# Strand pairing between a minibinder and a Hymenobacter glycosyltransferase

The target is a glycosyltransferase family 2 protein from Hymenobacter, possibly a single domain: MSPRVSVLVPVYNVEAYIQETLRSLLNQTYQDFEIVVVNDRSTDQTAERIAELNDPRIHLYTNEVNLGRAGTDNYGMTLVRGELVAKMDGDDLCHPERLAKQVAFLDAHPEVDIVGSWVQCFGPGRCCLSTLPTPTIPGP

The starting minibinder has 63 residues: RFDQLERFPRDFAALDIDVDDDGRLRFTFSGVPFTVERLAPNMYRLTSSRGTRTVVFAPRPRQ

Backbone model:
Amino acid sequence: MSPRVSVLVPVYNVEAYIQETLRSLLNQTYQDFEIVVVNDRSTDQTAERIAELNDPRIHLYTNEVNLGRAGTDNYGMTLVRGELVAKMDGDDLCHPERLAKQVAFLDAHPEVDIVGSWVQCFGPGRCCLSTLPTPTIPGP
Amino acid sequence: RFDQLERFPRDFAALDIDVDDDGRLRFTFSGVPFTVERLAPNMYRLTSSRGTRTVVFAPRPRQ
Repeated sequence: MSPRVSVLVPVYNVEAYIQETLRSLLNQTYQDFEIVVVNDRSTDQTAERIAELNDPRIHLYTNEVNLGRAGTDNYGMTLVRGELVAKMDGDDLCHPERLAKQVAFLDAHPEVDIVGSWVQCFGPGRCCLSTLPTPTIPGP
Repeated sequence: RFDQLERFPRDFAALDIDVDDDGRLRFTFSGVPFTVERLAPNMYRLTSSRGTRTVVFAPRPRQ
């Protein structure tokens, strides 16, 4: 059966970071997920570093041509099989309880399509969303 | 930078959520015109020709 969560990881020339990035996902307390890594034709050892982990939840795909960040994300969305999709950069780290908490939030709030949380705190005692800034809307 | 989890998207674009230098929340859809409506202090509705999405920013756990 398909995993509940697909974690989409677009990568380009992140050989120095990708193993720690993927290990932070493999260490999640929530376990019903796949990792869909989309390689935008890296020119370094990124693909080899991914293969070294040899974990069955990691699925590596390579773009047919260099697509850039947006194109890589779009292609990756055609490959995911989970009913929930998380995005993660190939050079970032993921808190061990991220997936567990985000899944629980969406399950408790069926009217919500996307839940976001701050990666870096605003500082001790300042994680208050009631003061979020006014959004801006870029035009084409 | 935000960690996001979304239900299987009906209308996918390269959505980025960021805070600019002025402290304003910025939503970016690559190449897709859209509007943003603030429904509550931590809740937004994004509307495009492809549909409507509800986005919530959950507070970080206190511990």

The site centres on target residues Asp113 to Val119, whose backbone pairs with the binder's first and sixth strands. Nearby lie the target strand containing Val85 and a helix bearing Arg98, Phe105 and Leu106. Below, residues numbered up to 63 are the binder's, and higher ones are the target's.

All structures and binding effects here are computed predictions, not experimental findings. Each design modifies the incumbent, the best sequence so far.

## The first strand and its neighbours

Design 1 makes the changes F2M/L5F/V36L. Phe2 lies against target Ser117 and Trp118, Leu5 nestles among Leu84, Ala86, Val103 and Leu106, and Val36 meets Pro135 and Ile137. The set is predicted to be deleterious. No reliable pose emerges, though a phenyl ring may be too bulky for the leucine's pocket.

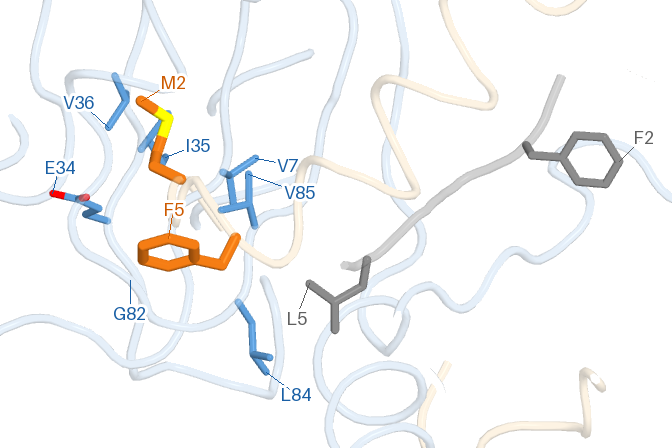
L5F/F2M overlaid on the earlier pose near target Leu84 and Val85, with old side chains gray, new ones orange and target residues blue. These views use one predicted model apiece and draw its polar contacts as dashes; the text follows the consensus of the predictions, so the two can differ.

Design 2 introduces E6M/F8N/R53Q/A58F. Glu6 touches target Ile114, and the loop residue Phe8 touches Val80 and Glu83; on the sixth strand, Arg53 meets Asp113 and Ala58 meets Phe105. Predicted to be beneficial, this becomes the incumbent. Met6 adds nonpolar contact with Met77 and Val85, Asn8 hydrogen-bonds to the Gly82 backbone, and Gln53 stays against Asp113. Phe58 reaches Val115 and pairs with the Trp118 backbone. Fuller packing and added hydrogen bonds may both contribute.

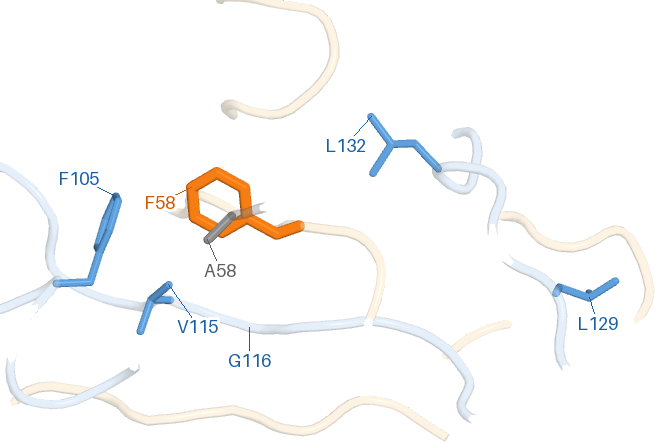
A58F beside target Phe105, Val115 and Gly116.

Design 3 carries R1F/R7K/L25F/V36A. Arg1 forms salt bridges with target Asp89 and Asp92, Arg7 hydrogen-bonds to the backbone of Leu106, His109 and Val112, and Leu25 and Val36 now lack stable contacts. The prediction is strongly deleterious, and the complex cannot be placed reliably. Lysine plausibly cannot reproduce the spread of hydrogen bonds made by arginine's guanidinium group, but that change is not isolated.

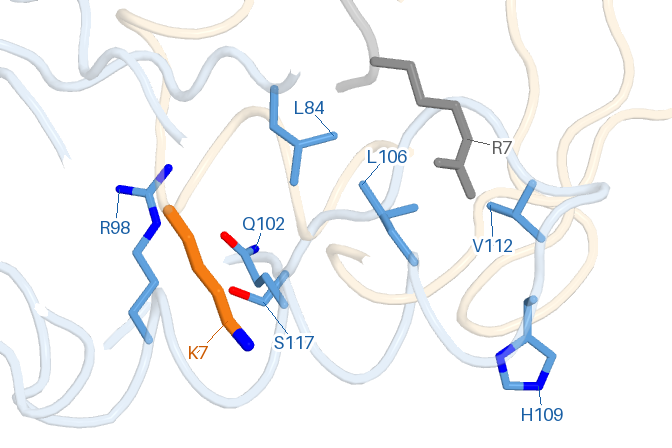
R7K overlaid on the earlier pose, with target Leu106, His109 and Val112.

In design 4, P9T/L25F/F58A alters a proline touching target Met77, a leucine without a regular partner, and the ring against Phe105 and Val115. The effect is predicted to be neutral, so design 2 stays. Thr9 and Ala58 give up those contacts, while Phe25 finds Trp118 and Ala58 finds Pro135. Gains may offset losses.

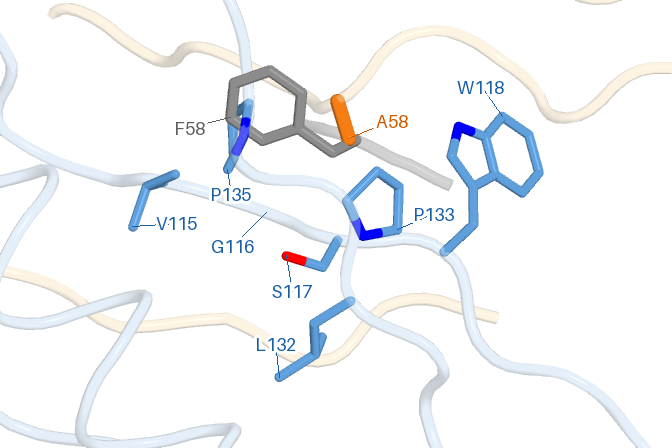
F58A among target Val115, Gly116, Trp118 and Pro135.

Design 5 combines R1Y/L25I/F57L/P59I. Arg1 holds its salt bridges, Leu25 has no lasting contact, Phe57 covers target Gly116, and Pro59 grazes Trp118. Together the changes are predicted to be strongly deleterious. Without a dependable pose, contacts cannot explain why.

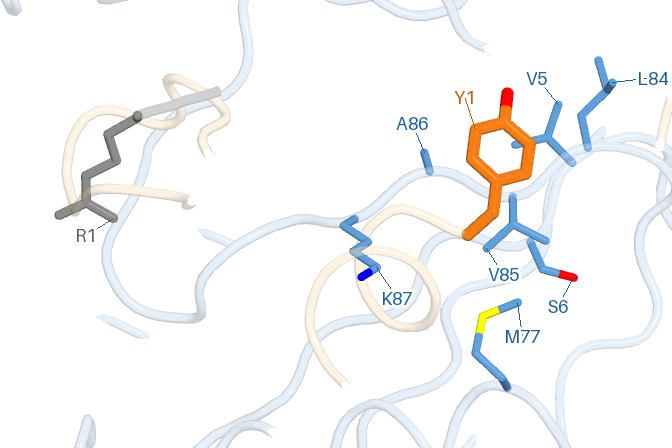
R1Y overlaid on the earlier pose, with target Met77, Val85 and Lys87.

## The surface around target Gly116

Design 6 applies V55F/F57Y to the sixth strand, where Val55 rests on target Ile114 and Phe57 on Gly116. The pair is predicted to be beneficial and is carried forward. Phe55 now extends to Gly116 and Tyr57 to Trp118, while binder Pro41 and Asn42 engage the target's tail. Glycine has no side chain, so the larger residues probably fill open space above it.

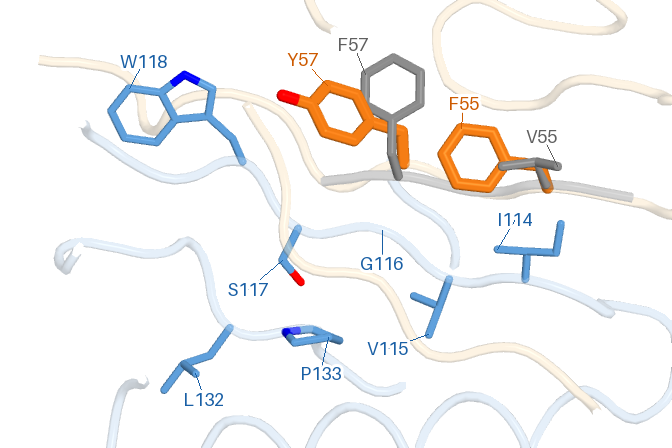
V55F/F57Y over target Ile114, Gly116 and Trp118.

## Polar contacts at the strand ends

Design 7 brings R1E/Q4V/F29Y. Arg1 pairs with target Asp89 and Asp92, the Gln4 backbone bonds to Arg98, and Phe29 has no persistent contact. This combination is predicted to be deleterious. Glu1 sits near the like-charged Asp92, Val4 keeps the backbone bond, and binder Asp16 loses a salt bridge to Lys87. Repulsion is one possible cost, but cannot be separated from the other changes.

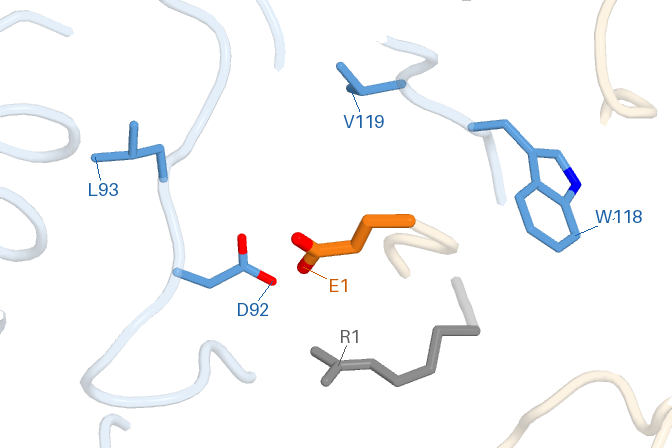
R1E near target Asp92 and Val119, with the old binder overlaid on the new pose.

Design 8 restores two starting residues through N8F/Y57F. Asn8 bonds to the target's Gly82 backbone, and Tyr57 spans Gly116 and Trp118. A strongly deleterious effect is predicted. Phe8 gains contact with Met77 and Val80 but forfeits the Gly82 bond, and Phe57 no longer reaches Trp118. The amide, the hydroxyl or both seem to matter more than added hydrophobic contact.

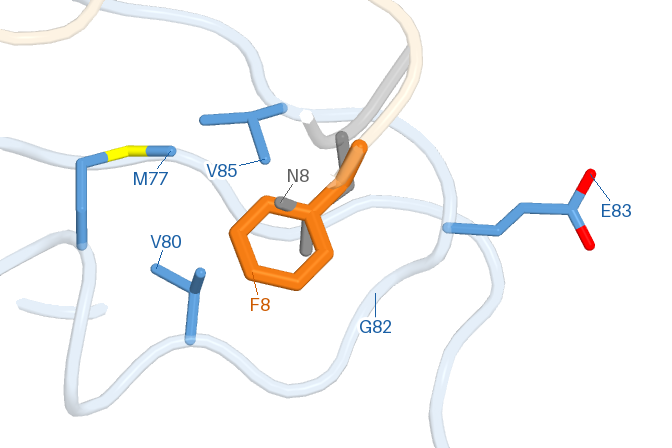
N8F beside target Met77, Val80, Gly82 and Glu83.

Design 9 makes N8E/N42M/T54S. Asn8 and Asn42 bond to the target backbone at Gly82 and Gly139, respectively, while Thr54 touches Val112 and pairs with Asp113 and Ile114. The changes are predicted to be strongly deleterious, leaving no trustworthy pose. Neither glutamate nor methionine offers asparagine's side-chain hydrogen-bond donor, and serine lacks threonine's methyl group; any of these losses could matter.

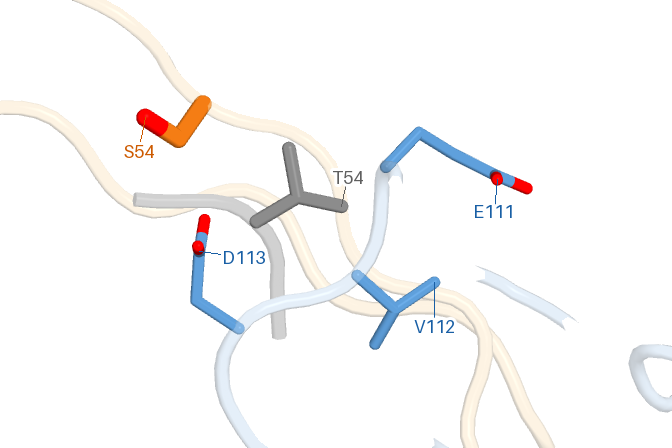
T54S overlaid on the earlier pose near target Glu111, Val112 and Asp113.

Design 10 consists of R1E/T28S/A40G. Of the old residues, only Arg1 steadily engages the target, notably through its salt bridges. The set is predicted to be beneficial and becomes the incumbent. Glu1 keeps contact with Cys121 but loses the bridges, and Ser28 and Gly40 gain no partners. The contacts do not explain the gain, but the bridges appear dispensable, and R1E alone is unlikely to account for design 7.

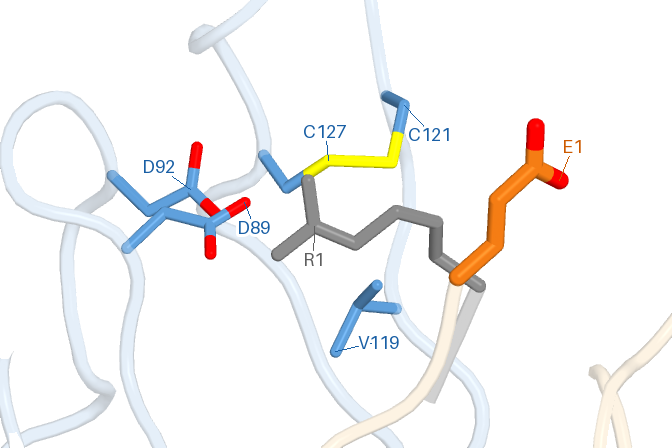
R1E with target Asp89, Asp92 and Cys121.

## The sixth strand and the target's tail

Design 11 introduces F2L/F55Y/F58M. Phe2 and Phe55 both touch target Gly116, while Phe58 now lies between Phe105, Val115 and tail residues including Pro133 and Pro138. The result is predicted to be strongly deleterious. Leu2 moves to Ser117 and Trp118, Tyr55 keeps the same partners, and Met58 loses the tail and the Trp118 backbone bond. The ring at 58 may matter more once the tail lies against it, which would fit the neutral result of design 4.

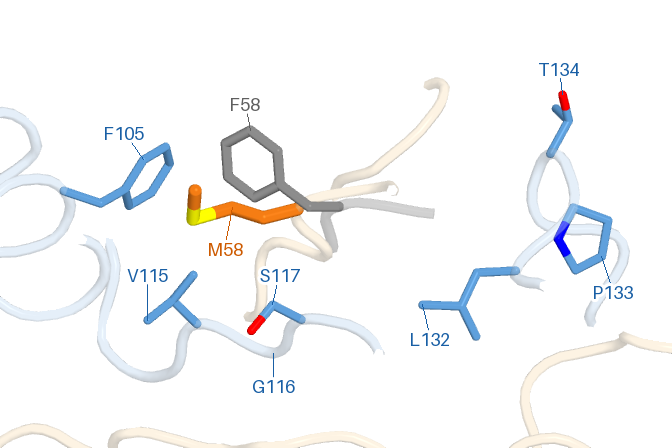
F58M among target Phe105, Val115, Pro133 and Thr134.

In design 12, the changes are P41E/T54R/V56Q. Pro41 touches target Pro140, Thr54 touches Val112, and Val56 sits among Phe105, Val112, Ile137 and Pro138. They are predicted to be deleterious. Backbone pairing survives, but of those side-chain partners only Phe105 remains. Long polar residues probably suit this nonpolar patch poorly.

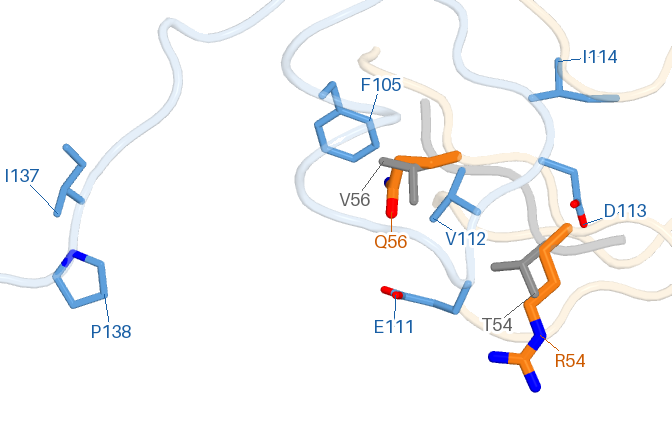
T54R/V56Q near target Phe105, Val112, Ile137 and Pro138.

Design 13 carries L15F/T54V/Y57F/P59D. Leu15 brushes target Ile114, Thr54 adjoins Val112, Tyr57 covers Gly116 through Trp118, and Pro59 meets Pro138. The prediction is strongly deleterious, with no well-defined pose. Removing the hydroxyls or placing a charge beside the tail could be responsible.

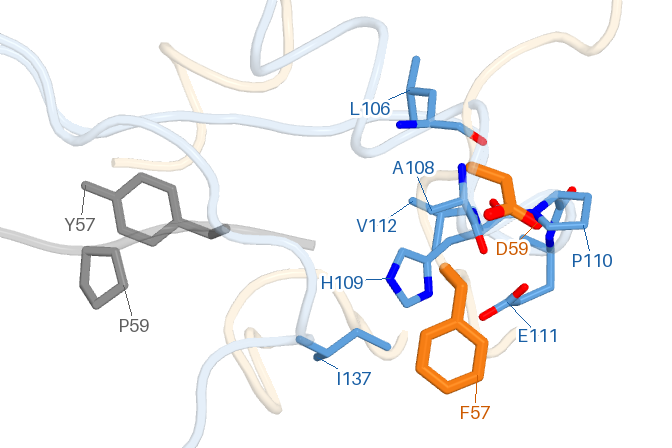
P59D/Y57F overlaid on the earlier pose, with target His109, Val112 and Ile137.

## Side chains along the first strand

Design 14 combines F2I/Q4M/M6S/T54I. Phe2 touches target Gly116, the Gln4 backbone bonds to Arg98, Met6 lies on Ile114, and Thr54 pairs with Asp113 and Ile114. These changes are predicted to be strongly deleterious. The binder shifts: Ile2 and Met4 gain contacts, but Ser6 leaves Ile114 and Ile54 loses its backbone bonds. Disrupted strand pairing is a likely cause.

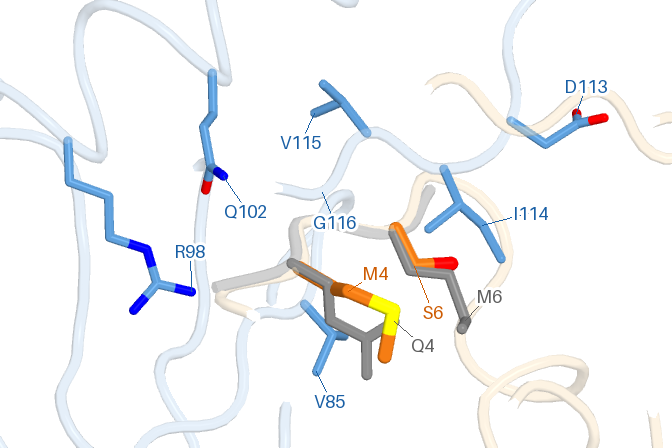
Q4M/M6S with target Val85, Arg98 and Ile114.

Design 15 applies E1L/L5Y/P9A. Glu1 touches target Cys121, Leu5 fills its hydrophobic pocket, and Pro9 meets Met77 and Val85. The predicted effect is strongly deleterious. In a shifted pose, Tyr5 lies outside the pocket against Lys87 and Ile114, and binder Asp3 loses its salt bridge to Arg98. Together with design 1, this suggests that the pocket cannot accommodate an aromatic ring.

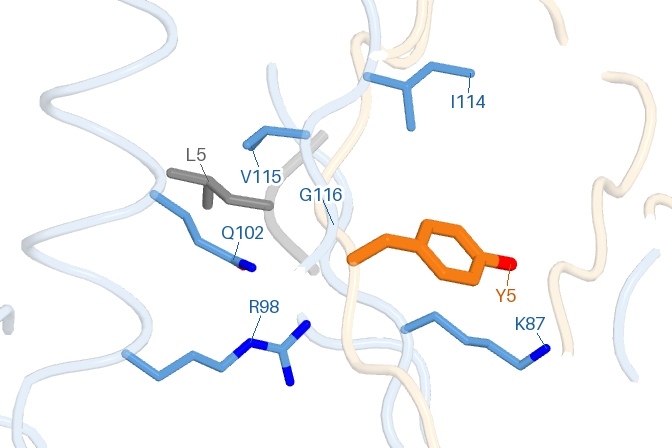
L5Y near target Lys87, Arg98 and Ile114, with the old binder overlaid on the new pose.

Design 16 makes F2I/P9D/F29Y. Phe2 contacts target Gly116, Pro9 contacts Met77 and Val85, and Phe29 has no regular partner. The set is predicted to be beneficial and is kept. Ile2 only skims the target, and neither Asp9 nor Tyr29 holds a contact. However, Met6 regains Val85 and Asn8 regains its Gly82 bond, both lost in design 10, so the benefit may come from better seating of the strand.

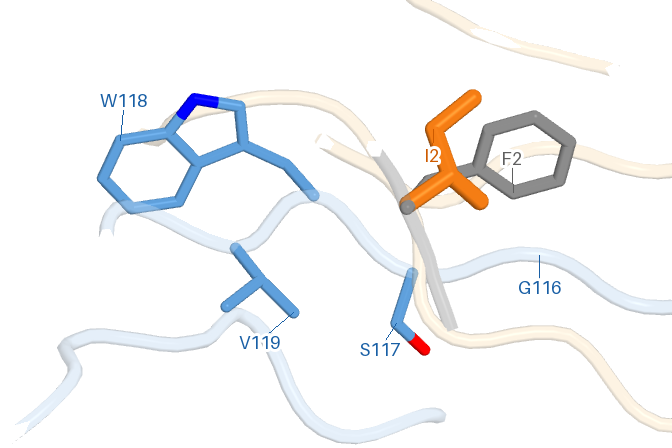
F2I beside target Gly116, Ser117, Trp118 and Val119.

## The interface as a whole

Design 16 is the best overall, with a confidently modelled interface and predicted binding far better than the start: EIDQLMRNDRDFAALDIDVDDDGRLRFSYSGVPFTVERLGPNMYRLTSSRGTQTFVYFPRPRQ

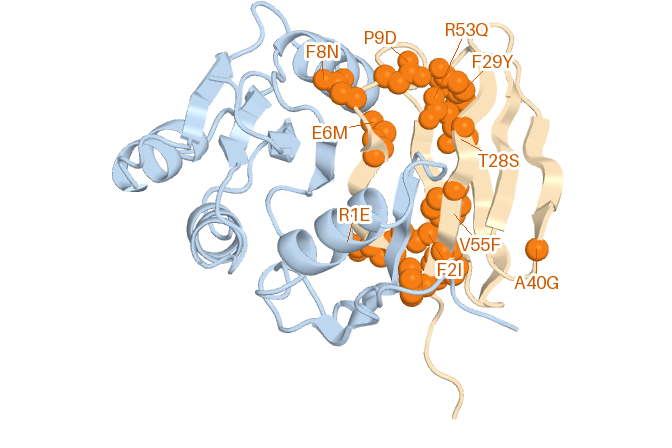
The final complex, with the target pale blue, the binder pale orange and side chains that differ from the start as orange spheres.

The predictions favor a binder whose first and sixth strands pair with the target backbone from Asp113 to Val119. On the first strand, they favor Asp3 opposite target Arg98, an aliphatic Leu5 in the pocket, a nonpolar Met6 on Val85 and Ile114, and Arg7 bonding to the backbone at the helix end, followed by Asn8 as a donor to Gly82. On the sixth, they favor Thr54 and a compact, nonpolar Val56, then aromatic residues: Phe55 and Tyr57 over Gly116, and Phe58 between Phe105 and the tail. Pro41, Asn42 and Pro59 also hold that tail. Position 1 need not be positive, despite the nearby aspartates.

The predictions disfavor rings at position 5, long polar side chains at 54 and 56, removal of the Asn8 amide or Tyr57 hydroxyl, and changes that disturb strand pairing. Because every design alters several residues, each of these preferences remains an inference.